A minibinder against a beetle arylalkylamine N-acetyltransferase

The starting design is a 71-residue minibinder that rests two helices and a C-terminal tail against an arylalkylamine N-acetyltransferase from Tenebrioninae. All structures and binding effects here are computed, not measured, and may be mistaken.

Target sequence: MENQILAINDDGSIQYQQLTSKYLEGACEVTKKTVFTSGTMCRFLGVPEDEDALAELTQISRTAAKDGVSVIAIDKTTDKVVAVAINKFLQKSQPFFENFRKTFKNPKSLKIIDFITSSDDHCDLFEHCKVDCLMEILFLGTLPEYRKKGIAKKLCELSVDVAQKLYDGVNVKKCVDGKDLTLEPVPKVVYAIFVSFISQRIGKELGFEIAAERSNRRLELMGQVFENPNSETATTTIEYKMLGKN

Starting binder: MKLNKNIKEMSKEELEEYLQALYSEIKKTYKLMKETEDDDILYDASEFYEKLMDEAAEVYELLYGKPFIPF

Here is the predicted structure of the unmutated complex.
Amino acid sequence: MENQILAINDDGSIQYQQLTSKYLEGACEVTKKTVFTSGTMCRFLGVPEDEDALAELTQISRTAAKDGVSVIAIDKTTDKVVAVAINKFLQKSQPFFENFRKTFKNPKSLKIIDFITSSDDHCDLFEHCKVDCLMEILFLGTLPEYRKKGIAKKLCELSVDVAQKLYDGVNVKKCVDGKDLTLEPVPKVVYAIFVSFISQRIGKELGFEIAAERSNRRLELMGQVFENPNSETATTTIEYKMLGKN
Amino acid sequence: MKLNKNIKEMSKEELEEYLQALYSEIKKTYKLMKETEDDDILYDASEFYEKLMDEAAEVYELLYGKPFIPF
């Protein structure tokens, strides 16, 4: 199989491609340094200061990458991953996060899983969209020195393009662990939980629809109650884009 | 607005006043993020919003002994 270069930026310094085994550890490191270090909930819970929590959460990224539908941005001058969209198929009969609940021991990691999974309480996307397989943009992270270059939006756009190719019957999946990947499962919808205004703006610009919206004024994670009663807050949105016929 | 005041040295009344000032600035900053069409302003305001929320979370926990949602 040839390289799956998906895009190059205007000056040729940033190459976008599907994640492959060569870049797997670099992509996982980016999620660790961005999503699990700078992400609001991870930062609030003290995850960046807890190497065991970081290691546990990074296992989610590594496991999700095995679906072969993740997308990366590479700095051509260093040959290093600088941004990633970790994408994963979701099917109703195969609960992905329960395996981590059974194996993770760190309370911070368990609270992050609870935060991620509790966002689904507002909408059953399988029923809402009447589909049996989605592709989730699970983690989206860009290294700080590469921000403000439109990379995150491009990664989301290319993630939708990858899903659309699979929907059209073109097996573009890329092995990261030596295991051959068949075309099935095929996604019918691209889905994301957006927890920031910037990510919600990306969703709007790319034509995602909002299936549900939740206030962030109160959360309960592993029995601990968190509140923000007196401030203006963004919402958490469950957003999707139906894949279409070409 | 200046952040990183010496909040551990503040009285309860000073912390309550500071928290209300933080809430006011959070509201103004979030409104700017929603209304701006300039990407540089958007990203700078988003970074400031996160700093304001982190500071408010610390003050809230000092005042009330409860965890705060920093969204």

The binder's first helix lies along the target's Asn230 to Ala234 loop and reaches Phe197. Its second helix covers target Ile198, with Asp39, Asp44 and Asp54 forming salt bridges to target Arg201, Lys148 and Arg43, respectively. The tail ends in Phe71, nestled among target Thr40, Met41, Phe115, Val195 and Asn216. Each variant carries mutations in the binder and is compared with the baseline, the best design so far.

Would you expect P70D + F71Y to loosen the binder's hold? No, the predicted hold is about the same. The binder shifts: Asp70 trades tail packing for a backbone hydrogen bond to target Arg217, while Tyr71 touches target Met41, Lys111 and Phe115. New contacts may offset the lost ones, and the baseline stays.

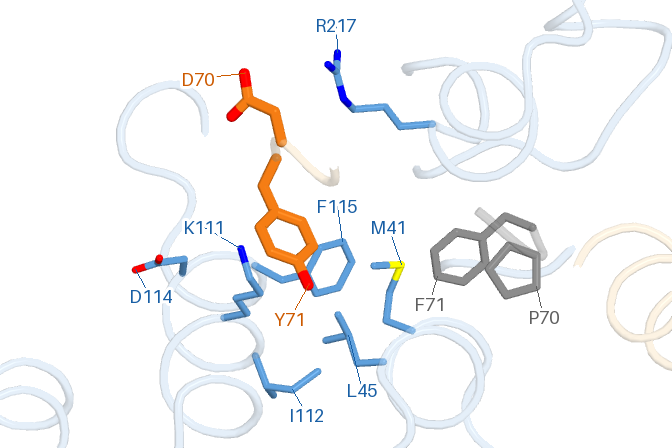
P70D + F71Y near target Met41, Phe115 and Arg217, with the old binder laid onto the new pose, old side chains gray, new ones orange and target residues blue. Throughout, dashed lines are the polar contacts of just the one model drawn; the text goes by what most predictions agree on, which may be fewer bonds.

Should we worry that S46W + P70L might harm binding? Yes, binding is predicted to worsen. Trp46 touches target Ile198, as serine did, but Leu70 only grazes target Thr40 and loses Phe44. Proline's compact ring may fit this spot better.

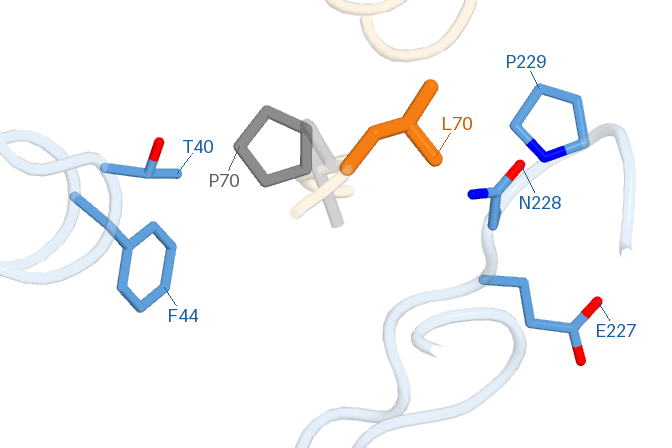
P70L beside target Thr40 and Phe44.

Does I26Y + F71N leave affinity intact? No, predicted affinity drops. Tyr26 gains a hydrogen bond to the backbone of target Glu232, but the pose shifts and small, polar Asn71 leaves the phenylalanine's pocket for target Arg217.

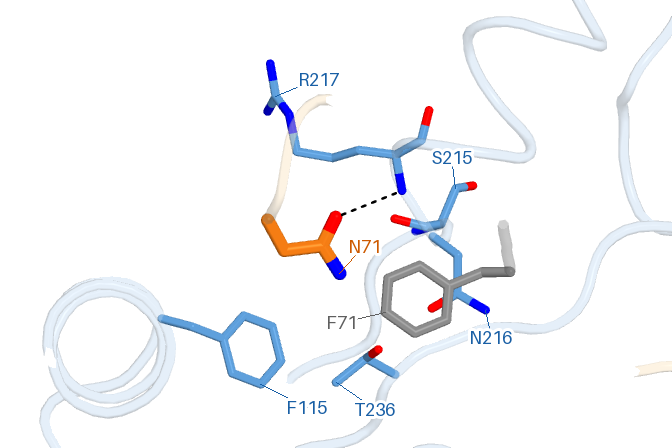
F71N near target Asn216 and Arg217, with the old binder laid onto the new pose.

Would E37M + P70Q be worth keeping? No, modelled binding declines. Position 37 only brushes target Arg201 either way. Gln70 keeps target Thr40 but loses Phe44, and neighboring Ile69 loses target Leu219 and Glu227, suggesting a disturbed tail.

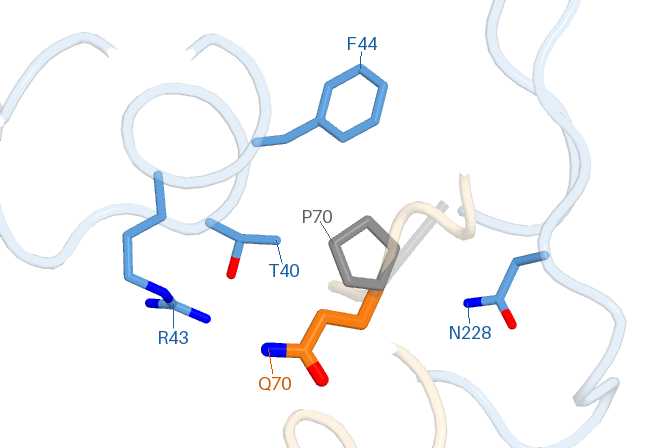
P70Q near target Thr40 and Phe44.

Does S46H + Y49H compromise binding? No, it is predicted to roughly match the baseline, which stays. His46 preserves the contact with target Ile198, and position 49 remains at the fringe near target Thr233.

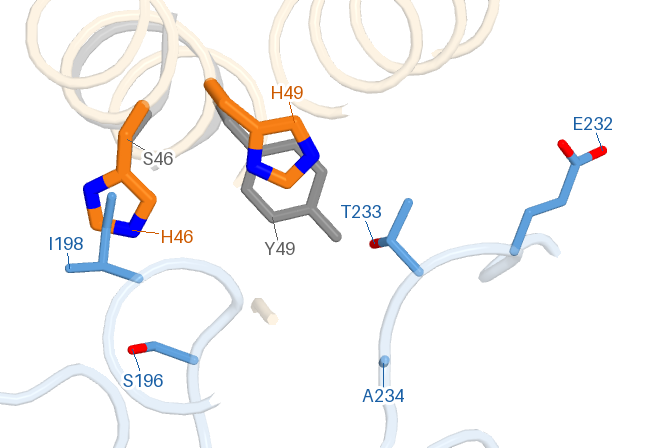
S46H + Y49H with target Ile198, Thr233 and Ala234.

Is Y23I + D44T a gain or a loss? A predicted loss. Ile23 still lies against target Asn230, but neutral Thr44 cannot keep the salt bridge to target Lys148. Either the missing charge or the missing aromatic ring could be responsible.

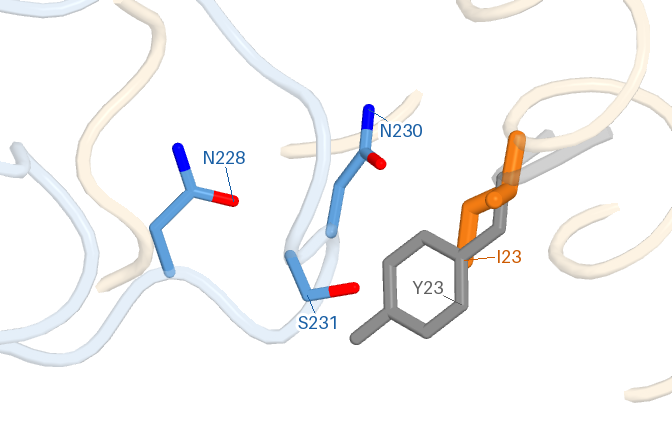
Y23I beside target Asn230.

Would you expect Y23H + K34W to weaken the hold? Yes, it loosens in the model. His23 adds a hydrogen bond to target Asn230, and Trp34 keeps the contact with target Phe197. However, binder Lys27 and Tyr30 lose target Glu232 and Ala234, which may outweigh the new bond.

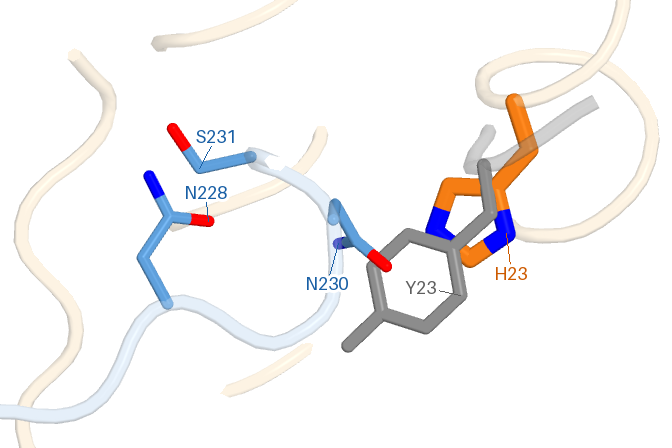
Y23H beside target Asn230 and Ser231.

Is there reason to fear D54E + F71N? Yes, predicted binding is far worse. Glu54 retains the salt bridge to target Arg43 and adds packing. Asn71 hydrogen-bonds to target Asn216 and the Ala234 backbone but gives up the hydrophobic contacts, the likelier source of harm.

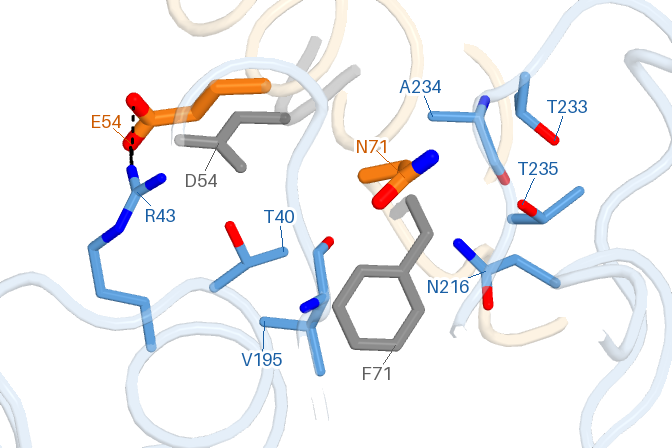
D54E + F71N with target Arg43, Asn216 and Ala234.

Does affinity survive E50D + F71N? No, computed affinity falls. Position 50 has little contact with target Arg43 before or after. Asn71 again bonds to target Asn216, apparently a poor substitute for a ring against target Met41 and Phe115.

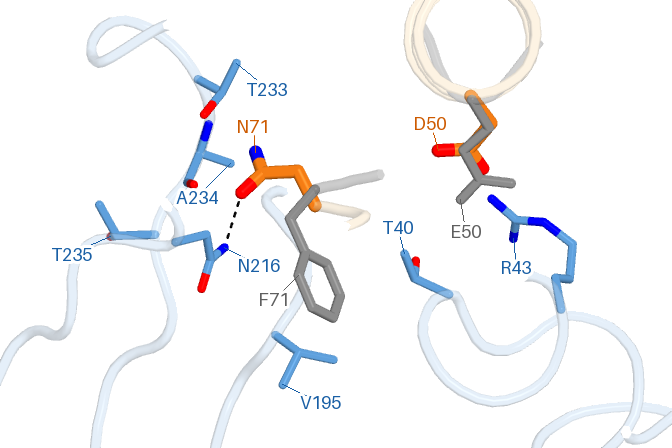
E50D + F71N with target Arg43, Asn216 and Thr233.

If Y49I + F71H were adopted, would binding benefit? No, it is predicted to decline. Ile49 loses tyrosine's faint contacts, and the binder shifts, leaving His71 against target Leu45. This more polar ring does not reproduce phenylalanine's fit.

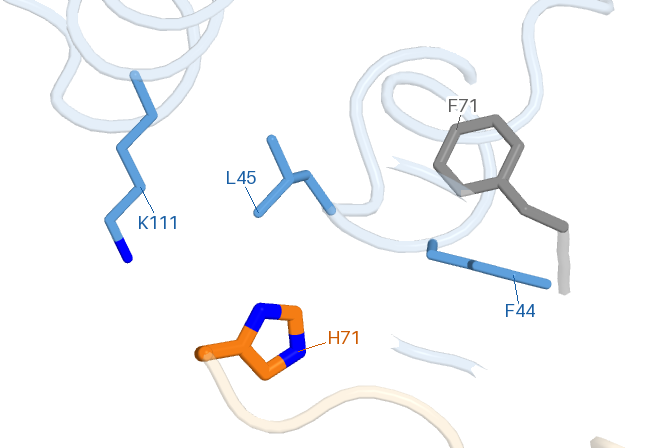
F71H near target Phe44 and Leu45, with the old binder laid onto the new pose.

Does M33H + S46L set binding back? Yes, the model puts it below the baseline. His33 still touches target Phe197, and Leu46 now reaches it as well as Ile198. Yet binder Lys34 and Leu42 lose Phe197, so the new packing may merely displace the old.

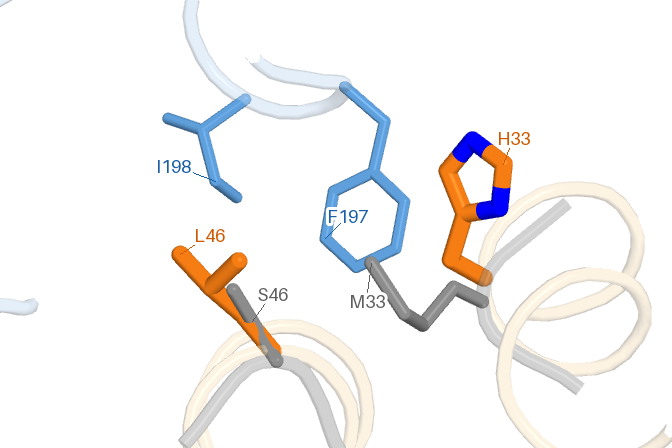
M33H + S46L against target Phe197 and Ile198.

Which way does P67E + F71N move binding? Neither way: it is a predicted wash, and the baseline stays. Glu67 loses proline's contacts with target Gln224 and Phe226, and Asn71 only skims target Arg217. The binder shifts, and its first helix gains target Phe226 and Ser231, perhaps compensating for the tail.

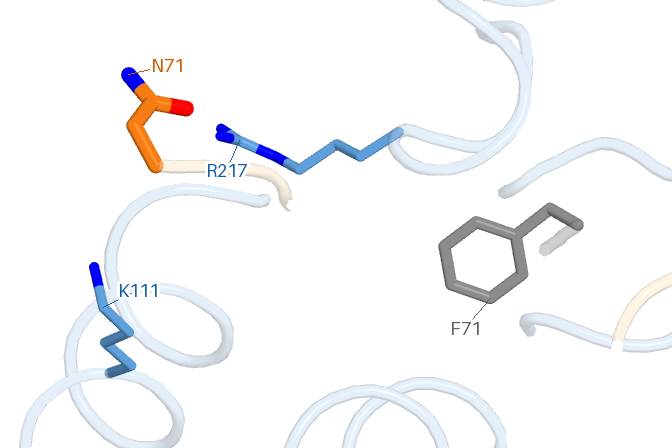
F71N near target Lys111 and Arg217, with the old binder laid onto the new pose.

Would you expect D40V + L42M to slacken the grip? No, the modelled grip is little changed, so the baseline stays. Val40 gives up only a marginal contact with target Lys148, which gains a salt bridge from binder Glu47. Met42 loses target Ile198 but remains a hydrophobic partner for Phe197 and Arg201.

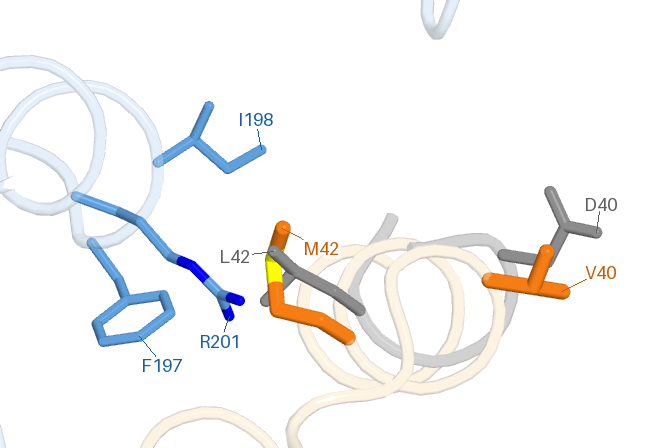
D40V + L42M near target Phe197, Ile198 and Arg201.

Should E50K + M53I worry us? Yes, binding is expected to suffer. Lys50 brings a positive charge near target Arg147, probably causing repulsion, while Ile53 loses methionine's light touch on target Asn228 and Thr233.

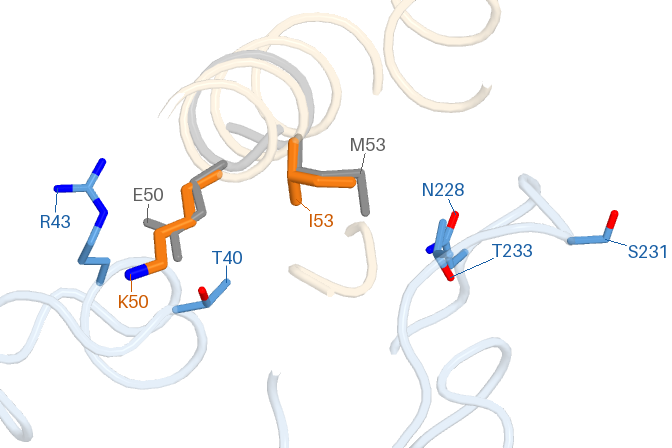
E50K + M53I near target Arg43, Asn228 and Thr233.

Does K27Q + P70S preserve affinity? No, predicted affinity drops. Gln27 loses target Glu232, Ser70 loses target Thr40 and Phe44, and the pose shifts. Two packing contacts, on the first helix and the tail, are given up together, so neither mutation can be singled out.

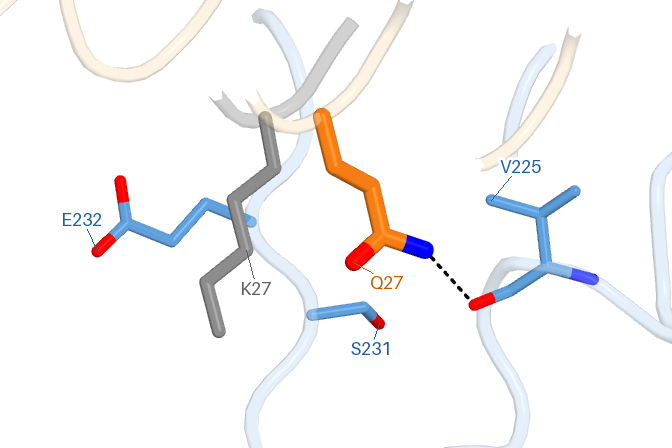
K27Q near target Ser231 and Glu232.

Would Y23W + Y43E be worth adopting? Yes, predicted binding improves, and this becomes the baseline. The broader ring of Trp23 covers target Pro229 as well as Asn230. Glu43 replaces a tyrosine lying on target Lys148 and Ile198, forming a salt bridge with target Arg147 and hydrogen bonds involving the backbone there and at Lys148. An acid plausibly suits this basic loop, though the two mutations share the credit.

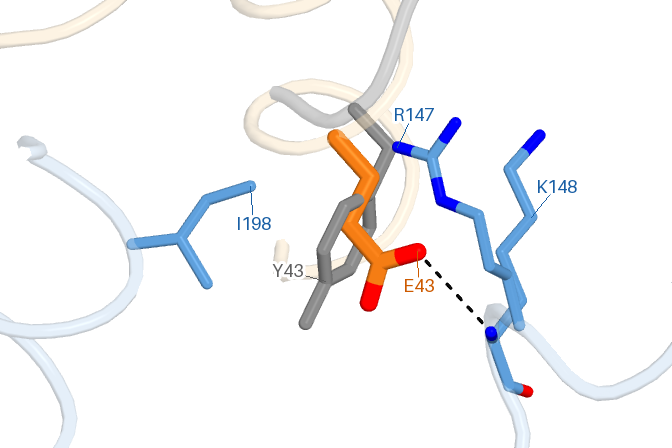
Y43E with target Arg147, Lys148 and Ile198.

Does E50F + F71N compromise binding relative to this baseline? Yes, severely, according to the prediction. No reliable pose emerges, so the new contacts are unknown. The mutations remove both the salt bridge that Glu50 makes with target Arg43 in this baseline and the ring that fills the tail's pocket.

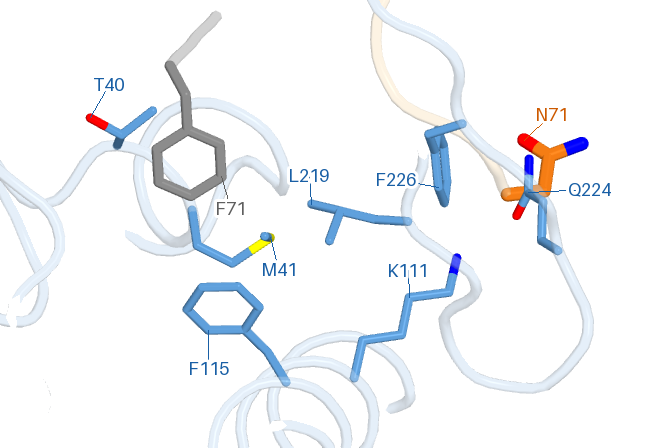
F71N near target Met41, Phe115 and Leu219, with the variant laid onto the earlier design's pose.

Is D54E + P67R a gain or a loss? A predicted gain, and both mutations are kept. The longer Glu54 packs against target Arg43 while holding the salt bridge, although binder Glu50 loses its own. Arg67 keeps proline's contact with target Phe44, hydrogen-bonds to its backbone and reaches target Phe226. Greater reach may help at both positions, but neither is tested alone.

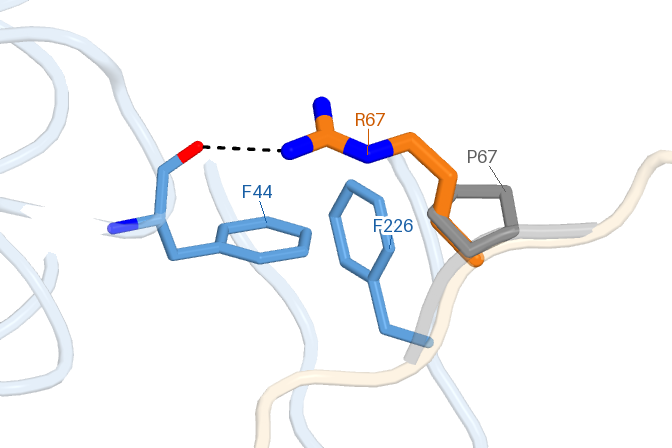
P67R against target Phe44 and Phe226.

The best design overall carries Y23W + Y43E + D54E + P67R. It is predicted to bind far better than the start, with a confidently modelled interface.

Final binder: MKLNKNIKEMSKEELEEYLQALWSEIKKTYKLMKETEDDDILEDASEFYEKLMEEAAEVYELLYGKRFIPF

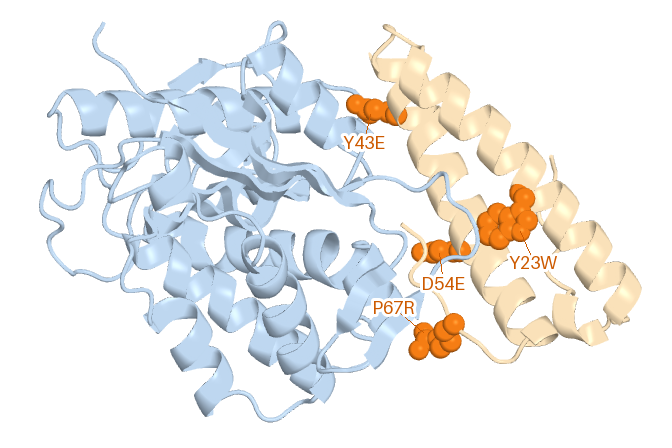
The final complex, with the target pale blue, the binder pale orange and side chains that differ from the start as orange spheres.

For this target, the predictions favor a hydrophobic binder tail: Ile69 against target Phe44, Leu219 and Phe226, Pro70 against target Thr40 and Phe44, and Phe71 in the pocket by target Met41 and Phe115. Most variants replacing Pro70 or Phe71 fare worse, and those that break even adopt a shifted pose. Just before these residues, the long Arg67 appears to suit the target's Phe44 backbone and Phe226.

On the helices, the predictions favor a large aromatic at binder position 23 for target Pro229 and Asn230, and packing from Tyr30, Met33, Lys34 and Leu42 around target Phe197. They also favor acids facing the target's basic residues: Asp39 for Arg201, Glu43 and Asp44 for Lys148, and Glu54 for Arg43. Since mutations come in pairs, the cautions are inferences: avoid a positive charge at binder position 50, large hydrophobic residues at 46, and trading the tail's hydrophobic packing for hydrogen bonds.